A nanobody against the helices of an Elizabethkingia DUF4296 protein

A lone arginine stands among the isoleucines, methionines and polar side chains of a helical site on the target, a DUF4296 domain-containing protein from Elizabethkingia. All structures and outcomes here are computed, not measured.

The target sequence is MKTILFLTSLILITLSCNQKRNESGENTAFIKTNIKKDSAITLLNTVDSIMKKAIKKEISPKEVNKQIEPLMKKYEKYLSELSTQDSIEIQKYRIDQINKMIDLQLEQQK

The starting binder, a nanobody, is QVQLVESGGGLVQAGGSLRLSCTASGRTISDYTMAWFRQAPGKERDRVSAITGGDGLTWYHDSVKGRFTISRDNAKNTVYLQMNSLKPEDTAVYYCAAFLGFSGGRITVYVYWGQGTQVTVSS

Computed backbone of the complex, before any changes:
């Protein structure tokens, strides 16, 4: 806004401030939804990291189950609370991770 | 120990359909990620489709998307690949494989393969 476009600068400043301060109920609900998406992705990445250690035989199958089971339950809960569109997006992310995991398992079998 | 047996392969004309089955014994496969691969002579083994244990998410290679459908019947300990609108380039040996699952107390890091079933699509 201050130098180029008044609406663009105001929108950028407002979005930055609103995200940090949660100034309205609708902004709070939007931020909460984005937090659940980011949390779901973070859970999937944590599970992916644990599975990679298991494939590399750095941790036992028993320890893998102990670590992963509560993470996947939390992931499933977050997924169920997302919109259909957000759910589909997150599941595509998970499918891509699974394909990479299959590749890793095949390489470790060789 | 998981033993996988594929069936349902054969010779079919282009545009036809086949349904492949992969029946497991030794262990319940409901928690495993199951996949179909194919290998034509002189080519690398390609992933065709996969289905996750538990939640049943599916994936398809772009070359088969919209024509092939993977499904699971846990009561029969069986995974299917329904192949429609078959093309000569689908000609290959098709393999079923079981990969590490997320849930259950008896997860293995080993990959289990079937012995394969031939699919031949004539023009």
């Amino acid at each position: 806004m201050k130098t180029i476009l008044f609406l663009t600068s105001l929108i950028l400043i407002t979005l930055s401030c609103n995200q940090k301060r949660n100034e309205s109920g609708e902004n709070t609900a939007f931020i909460k939804t984005n937090i659940k998406k980011d949390s779901a992705i973070t859970l999937l990445n944590t599970v992916d990291s644990i599975m990679k250690k298991a494939i590399k035989k750095e941790i036992s199958p028993k320890e893998v189950n102990k670590q992963i089971e509560p993470l996947m339950k939390k992931y499933e809960k977050y997924l169920s609370e997302l919109s259909t569109q957000d759910s589909i997006e997150i599941q595509k992310y998970r499918i891509d991770q699974i394909n990479k995991m299959i590749d890793l398992q095949l390489e470790q079998q060789k | 120990q998981v033993q996988l047996v594929e069936s349902g392969g054969g010779l079919v004309q282009a545009g036809g359909s086949l349904r492949l089955s992969c029946t497991a014994s030794g262990r319940t496969i409901s928690d495993y990620t199951m996949a179909w691969f194919r290998q034509a002579p002189g080519k690398e083994r390609d992933r065709v489709s996969a289905i996750t244990g538990g939640d049943g998410l599916t994936w398809y290679h772009d070359s088969v998307k919209g024509r092939f459908t993977i499904s699971r019947d846990n009561a029969k300990n069986t995974v299917y690949l329904q192949m429609n609108s078959l093309k000569p380039e689908d000609t290959a040996v098709y393999y079923c494989a079981a990969f590490l699952g997320f849930s259950g107390g008896r997860i293995t890091v080993y990959v289990y393969w079937g012995q394969g079933t031939q699919v031949t699509v004539s023009s």

Residues are numbered sequentially along each chain, not by an antibody scheme. Every mutation is in the binder, and each candidate is built from and compared with the best design so far, the incumbent.

In CDR3, F99 rests on target I102, Q105 and L106, while L100 touches target M51 and hydrogen-bonds to Q105 through its backbone. Does F99H+L100M retain less affinity than the starting design? Yes, less is predicted. M100 reaches target M51, M101 and Q105 but lacks the hydrogen bond, and H99 keeps only I102. A polar ring may cover this greasy patch poorly.

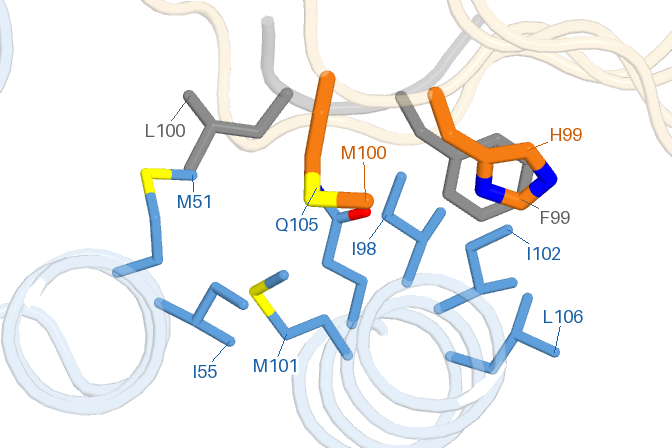
F99H+L100M near target M51, I102, Q105 and L106, with old side chains gray, new ones orange and target residues blue. The close-ups each come from a single predicted structure, whose polar contacts are dashed; the text follows the consensus of the predictions, so the two can differ.

T52 in CDR2 touches target I98, and F102 in CDR3 lies against target V47, M51, I68 and R94. Would T52Y+F102M mature affinity? No, it is predicted to erode it. Y52 adds target I95 and a hydrogen bond to N99, but M102 moves to target I98 and M101. Losing the ring's broad packing may outweigh the additions.

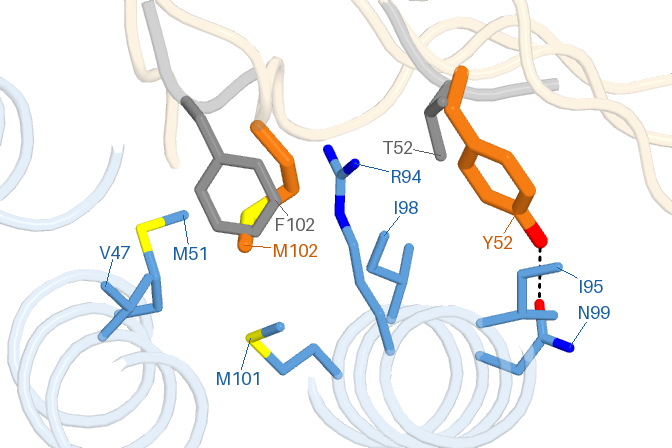
T52Y+F102M near target V47, M51, I95, I98 and N99.

L57 in CDR2 nestles against target Q91, R94 and I95. Is binding lower or higher after L57Y? Far lower, by prediction. The model finds no reliable placement for the binder, so there are no new contacts to read. A long, rigid ring may not fit where leucine does.

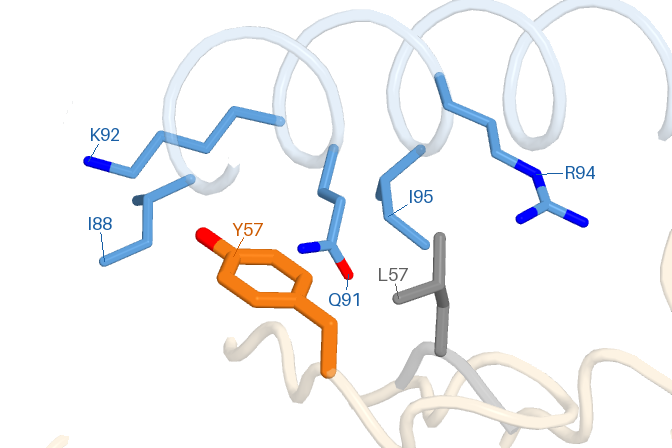
L57Y near target Q91, R94 and I95.

Would F99M+L100G, replacing the residues that cover target M51, I102, Q105 and L106, hurt the binder's grip? Yes, severe weakening is expected, and the docking becomes uncertain. Glycine removes a hydrophobic side chain and loosens the loop, although the loss of the ring could also matter.

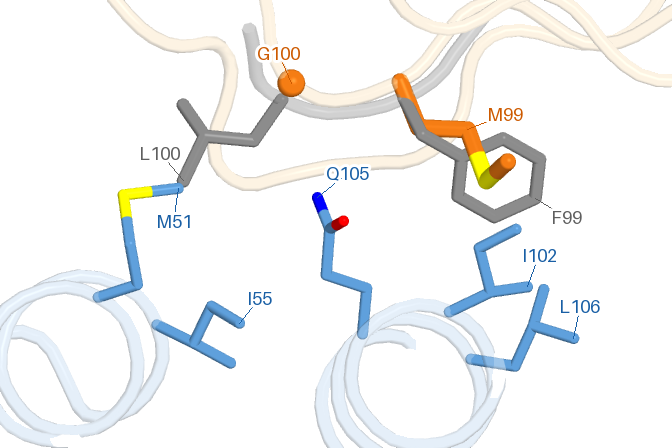
F99M+L100G laid onto the earlier pose, near target M51, I102, Q105 and L106.

A50 in CDR2 only grazes target I102, and R106 in CDR3 only grazes target N65. Is A50E+R106V worth making? Probably, as a gain in binding is predicted, and it becomes the incumbent. E50 leans on target I95, V106 has no lasting contact, and the backbone of binder V109 now bonds to target Q105. Removing an arginine near target K62 might ease repulsion, but neither mutation can be credited alone.

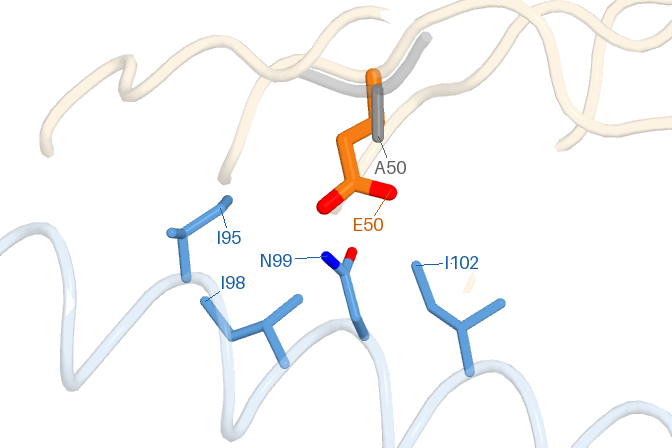
A50E near target I95, I98, N99 and I102.

Neither S103 nor T108 in CDR3 touches the target consistently. Does S103D+T108I retain less affinity than the incumbent? No, it is predicted to hold more, and it takes over. Binder D103 still has no regular partner and I108 merely brushes target Q105, while binder V106 settles on target P61. The new side chains' contacts do not explain the gain, which may come from loop shape.

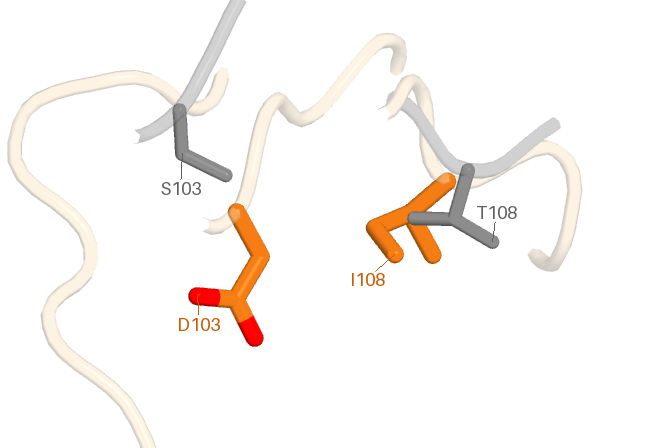
S103D+T108I, with no target residue close enough to draw.

T52 sits on target I98, and its CDR2 neighbor D55 forms a salt bridge with target R94. Would T52Y+D55R mature affinity? No, a steep decline is predicted. Y52 touches target I95 and I98, but the bridge is gone and R55 only skims target E76. Putting a positive charge beside an arginine is a likely cost, though Y52 is also part of an earlier setback.

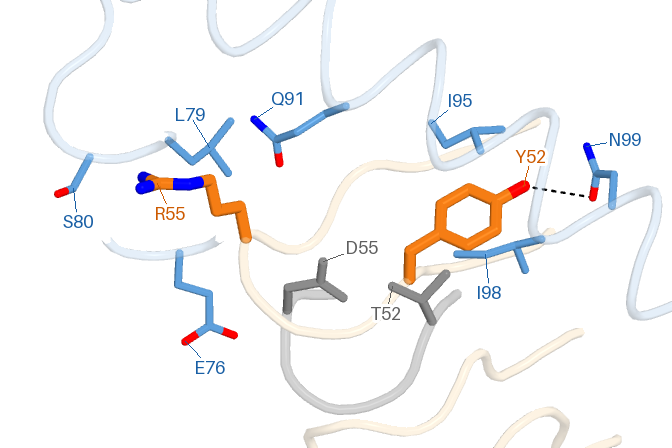
T52Y+D55R near target E76, Q91, I95 and I98.

W59 in CDR2 covers target I95, and V111 in CDR3 meets target Q105 and Q109. Is binding lower or higher after W59H+V111N? The prediction is much lower, with no dependable pose. Both replacements are more polar, which plausibly weakens packing at opposite ends of the site.

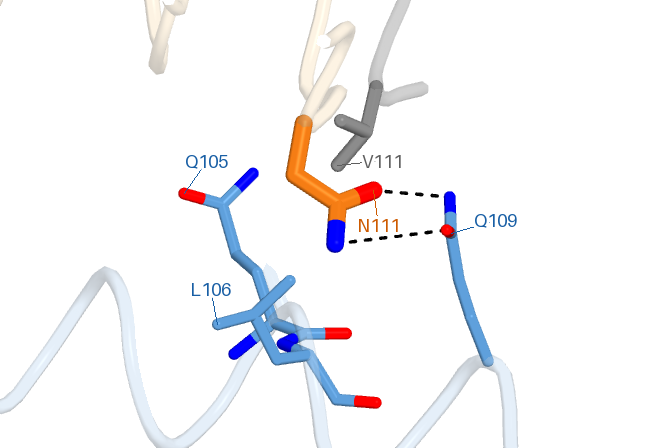
V111N near target Q105, L106 and Q109.

E50 contacts target I95, while V109 touches target I55 and bonds to Q105 by its backbone. Would E50Q+V109N hurt the grip? Yes, the modelled binding drops sharply. Q50 hydrogen-bonds to target N99, but N109 loses hold of the target. An amide probably suits the isoleucine surface poorly, and the lost charge may contribute.

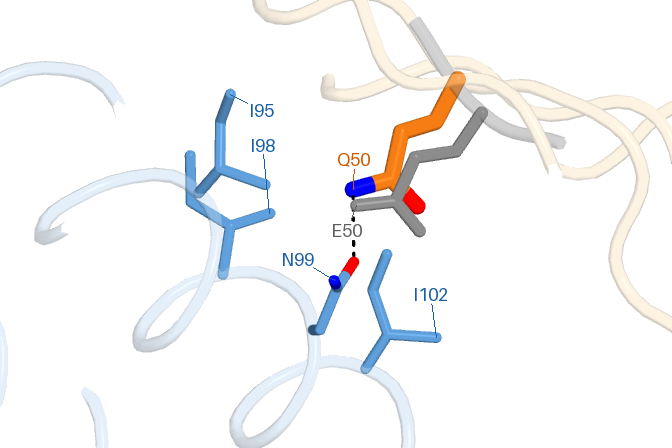
E50Q near target I95, I98, N99 and I102.

T58 in CDR2 scarcely reaches target I95, whereas L100 now sits among target M51, I55, M101 and Q105. Is T58S+L100R worth making? Probably not, since binding is predicted to fall a long way. The binder shifts, and neither new residue keeps a stable contact. The likelier cause is a charge placed in a hydrophobic hollow.

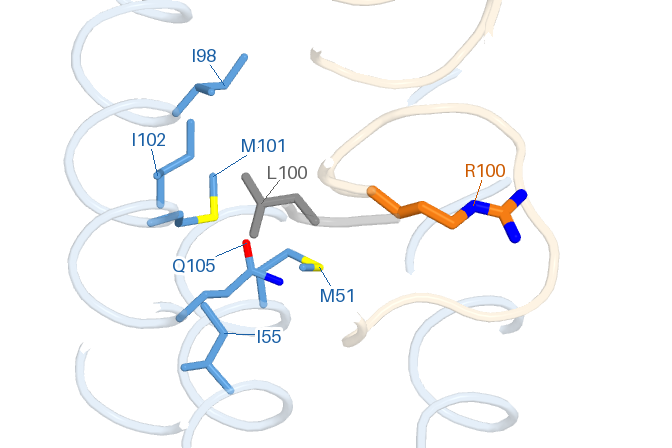
L100R near target M51, I55, M101 and Q105.

I107 in CDR3 lies against target M51, A54, P61 and V64. Does I107F retain less affinity than the incumbent? No, more is predicted, and it becomes the new incumbent. F107 keeps those neighbors, adds target I55 and forms a backbone-to-backbone hydrogen bond with P61. This mutation stands alone, so the gain is its own, probably because the ring fills the nonpolar pocket more fully.

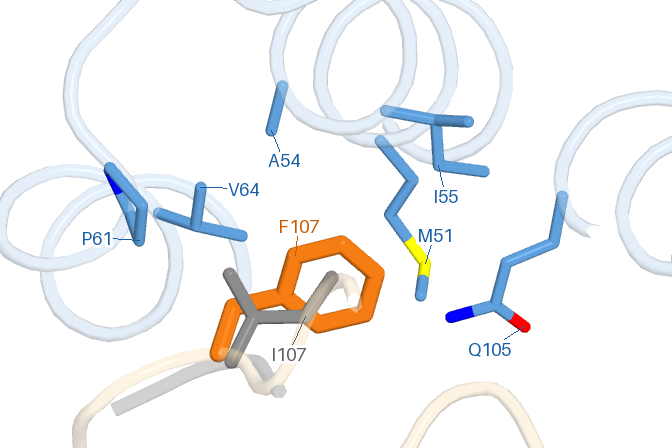
I107F near target M51, A54, I55, P61 and V64.

L57 now touches target Q91 and R94, and G105 in CDR3 just reaches target N65. Would L57F+G105A mature affinity? No, it is expected to erode it badly. F57 spreads over target I88, Q91, K92 and I95, and the A105 backbone bonds to N65, yet binder L100, F102 and V106 each lose packing. As with tyrosine, a ring at 57 may unseat the binder, though alanine could also strain CDR3.

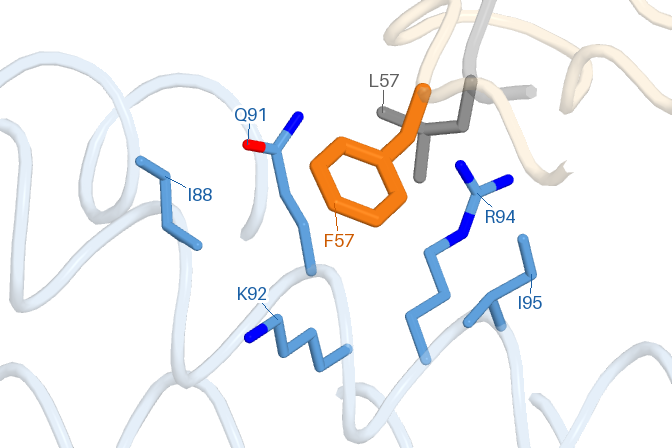
L57F near target I88, Q91, K92, R94 and I95.

W59 still covers target I95, and F107 occupies the pocket between target M51 and P61. Is binding lower or higher after W59L+F107M? Far lower in the model, which cannot settle on a pose. Both replacements are hydrophobic, suggesting that size and shape matter at one or both positions.

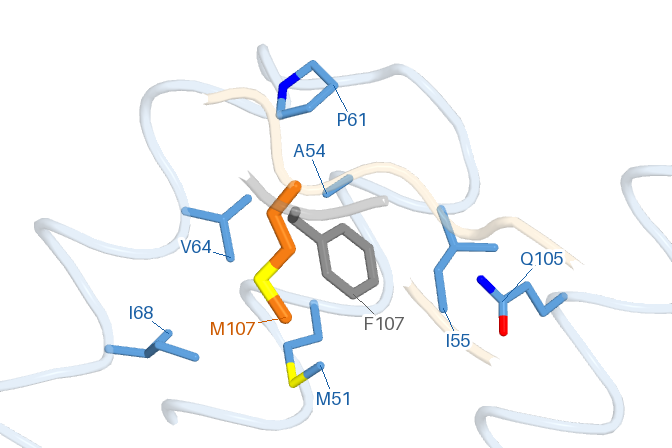
F107M laid onto the earlier pose, near target M51, A54, I55, P61 and V64.

V106 rests on target P61 and K62, while Y110 in CDR3 brushes target Q105 and Q109. Would V106I+Y110P hurt the grip? Yes, a large loss is predicted. Neither new residue stays in contact, and the backbone bonds from binder F107 to target P61 and from binder I108 to target Q105 vanish. Proline may be distorting the loop.

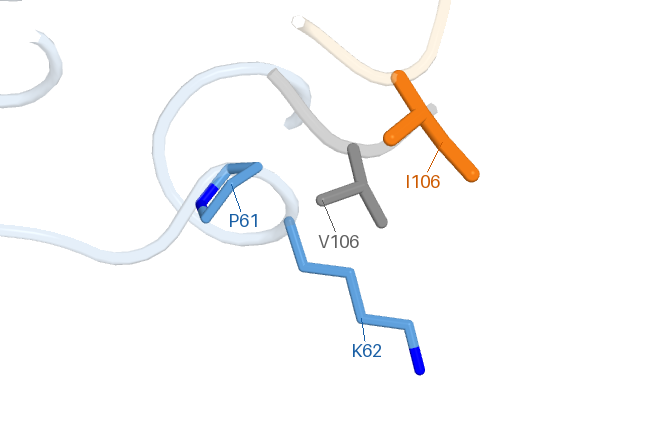
V106I near target P61 and K62.

L100 is surrounded by target M51, I98, M101 and I102, and both its backbone and that of I108 bond to target Q105. Is L100S+I108V worth making? Probably not, with predicted binding greatly reduced. S100 hydrogen-bonds to Q105 but gives up the packing, and V108 hardly reaches Q105. Serine is likely too small and polar for the hollow.

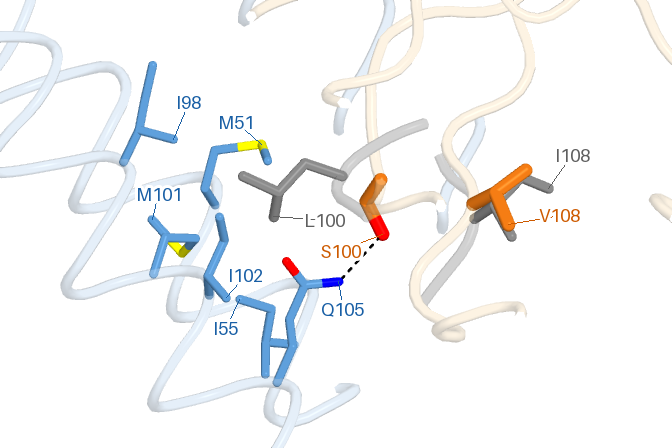
L100S+I108V near target M51, I98, M101, I102 and Q105.

E50 lies on target I95, and F99 on target I102 and L106. Does E50I+F99K retain less affinity than the incumbent? Yes, far less is predicted. I50 moves to target I102, while K99 makes only glancing contacts with target M51, I98, M101, I102 and Q105. A flexible, charged chain seems a poor substitute for the ring, though the loss of glutamate may share the blame.

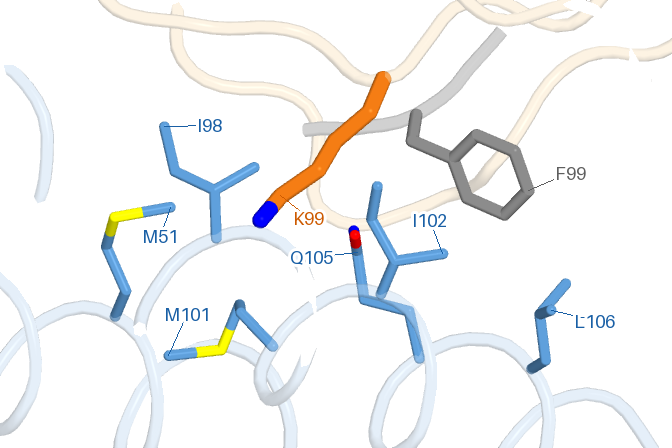
F99K near target M51, I98, M101, I102, Q105 and L106.

The best design overall carries A50E+S103D+R106V+I107F+T108I. It is predicted to bind far better than the start, with a confidently modelled interface.

Its sequence is QVQLVESGGGLVQAGGSLRLSCTASGRTISDYTMAWFRQAPGKERDRVSEITGGDGLTWYHDSVKGRFTISRDNAKNTVYLQMNSLKPEDTAVYYCAAFLGFDGGVFIVYVYWGQGTQVTVSS

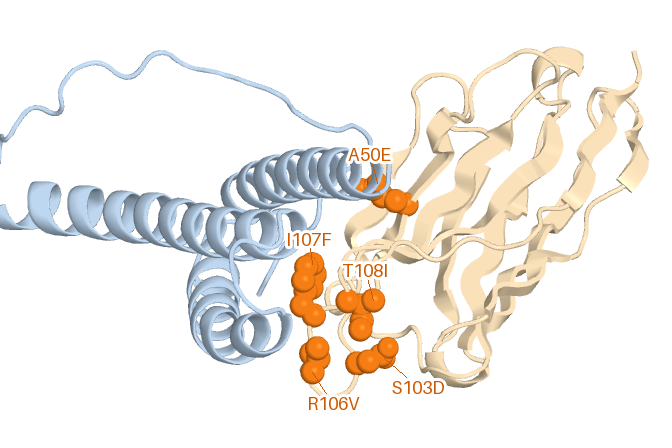
The final complex, with the target pale blue, the binder pale orange and the side chains that differ from the start as orange spheres.

The predictions favor close hydrophobic packing from CDR3: phenylalanine at 107 in the pocket of target M51, A54, I55, P61 and V64, leucine at 100 among target M51, I98, M101 and I102, and phenylalanines at 99 and 102 on the neighboring surfaces. They also favor a loop shape that offers backbone hydrogen bonds to target Q105 and P61.

Around that core, the favored design keeps D55 paired with target R94, leucine at 57 beside it, and E50 and W59 on target I95. In the framework, which no candidate alters, R47 pairs with target D103, and F37 and W113 cover target L106.

The predictions argue against rings at binder 57, tyrosine at 52, a positive charge at 55, proline at 110, and polar or much smaller residues at 59, 99, 100, 109 and 111. Most of these warnings come from paired mutations and remain inferences. Only L57Y and I107F are tested alone, and they show that an added ring can lower or raise predicted affinity depending on where it sits.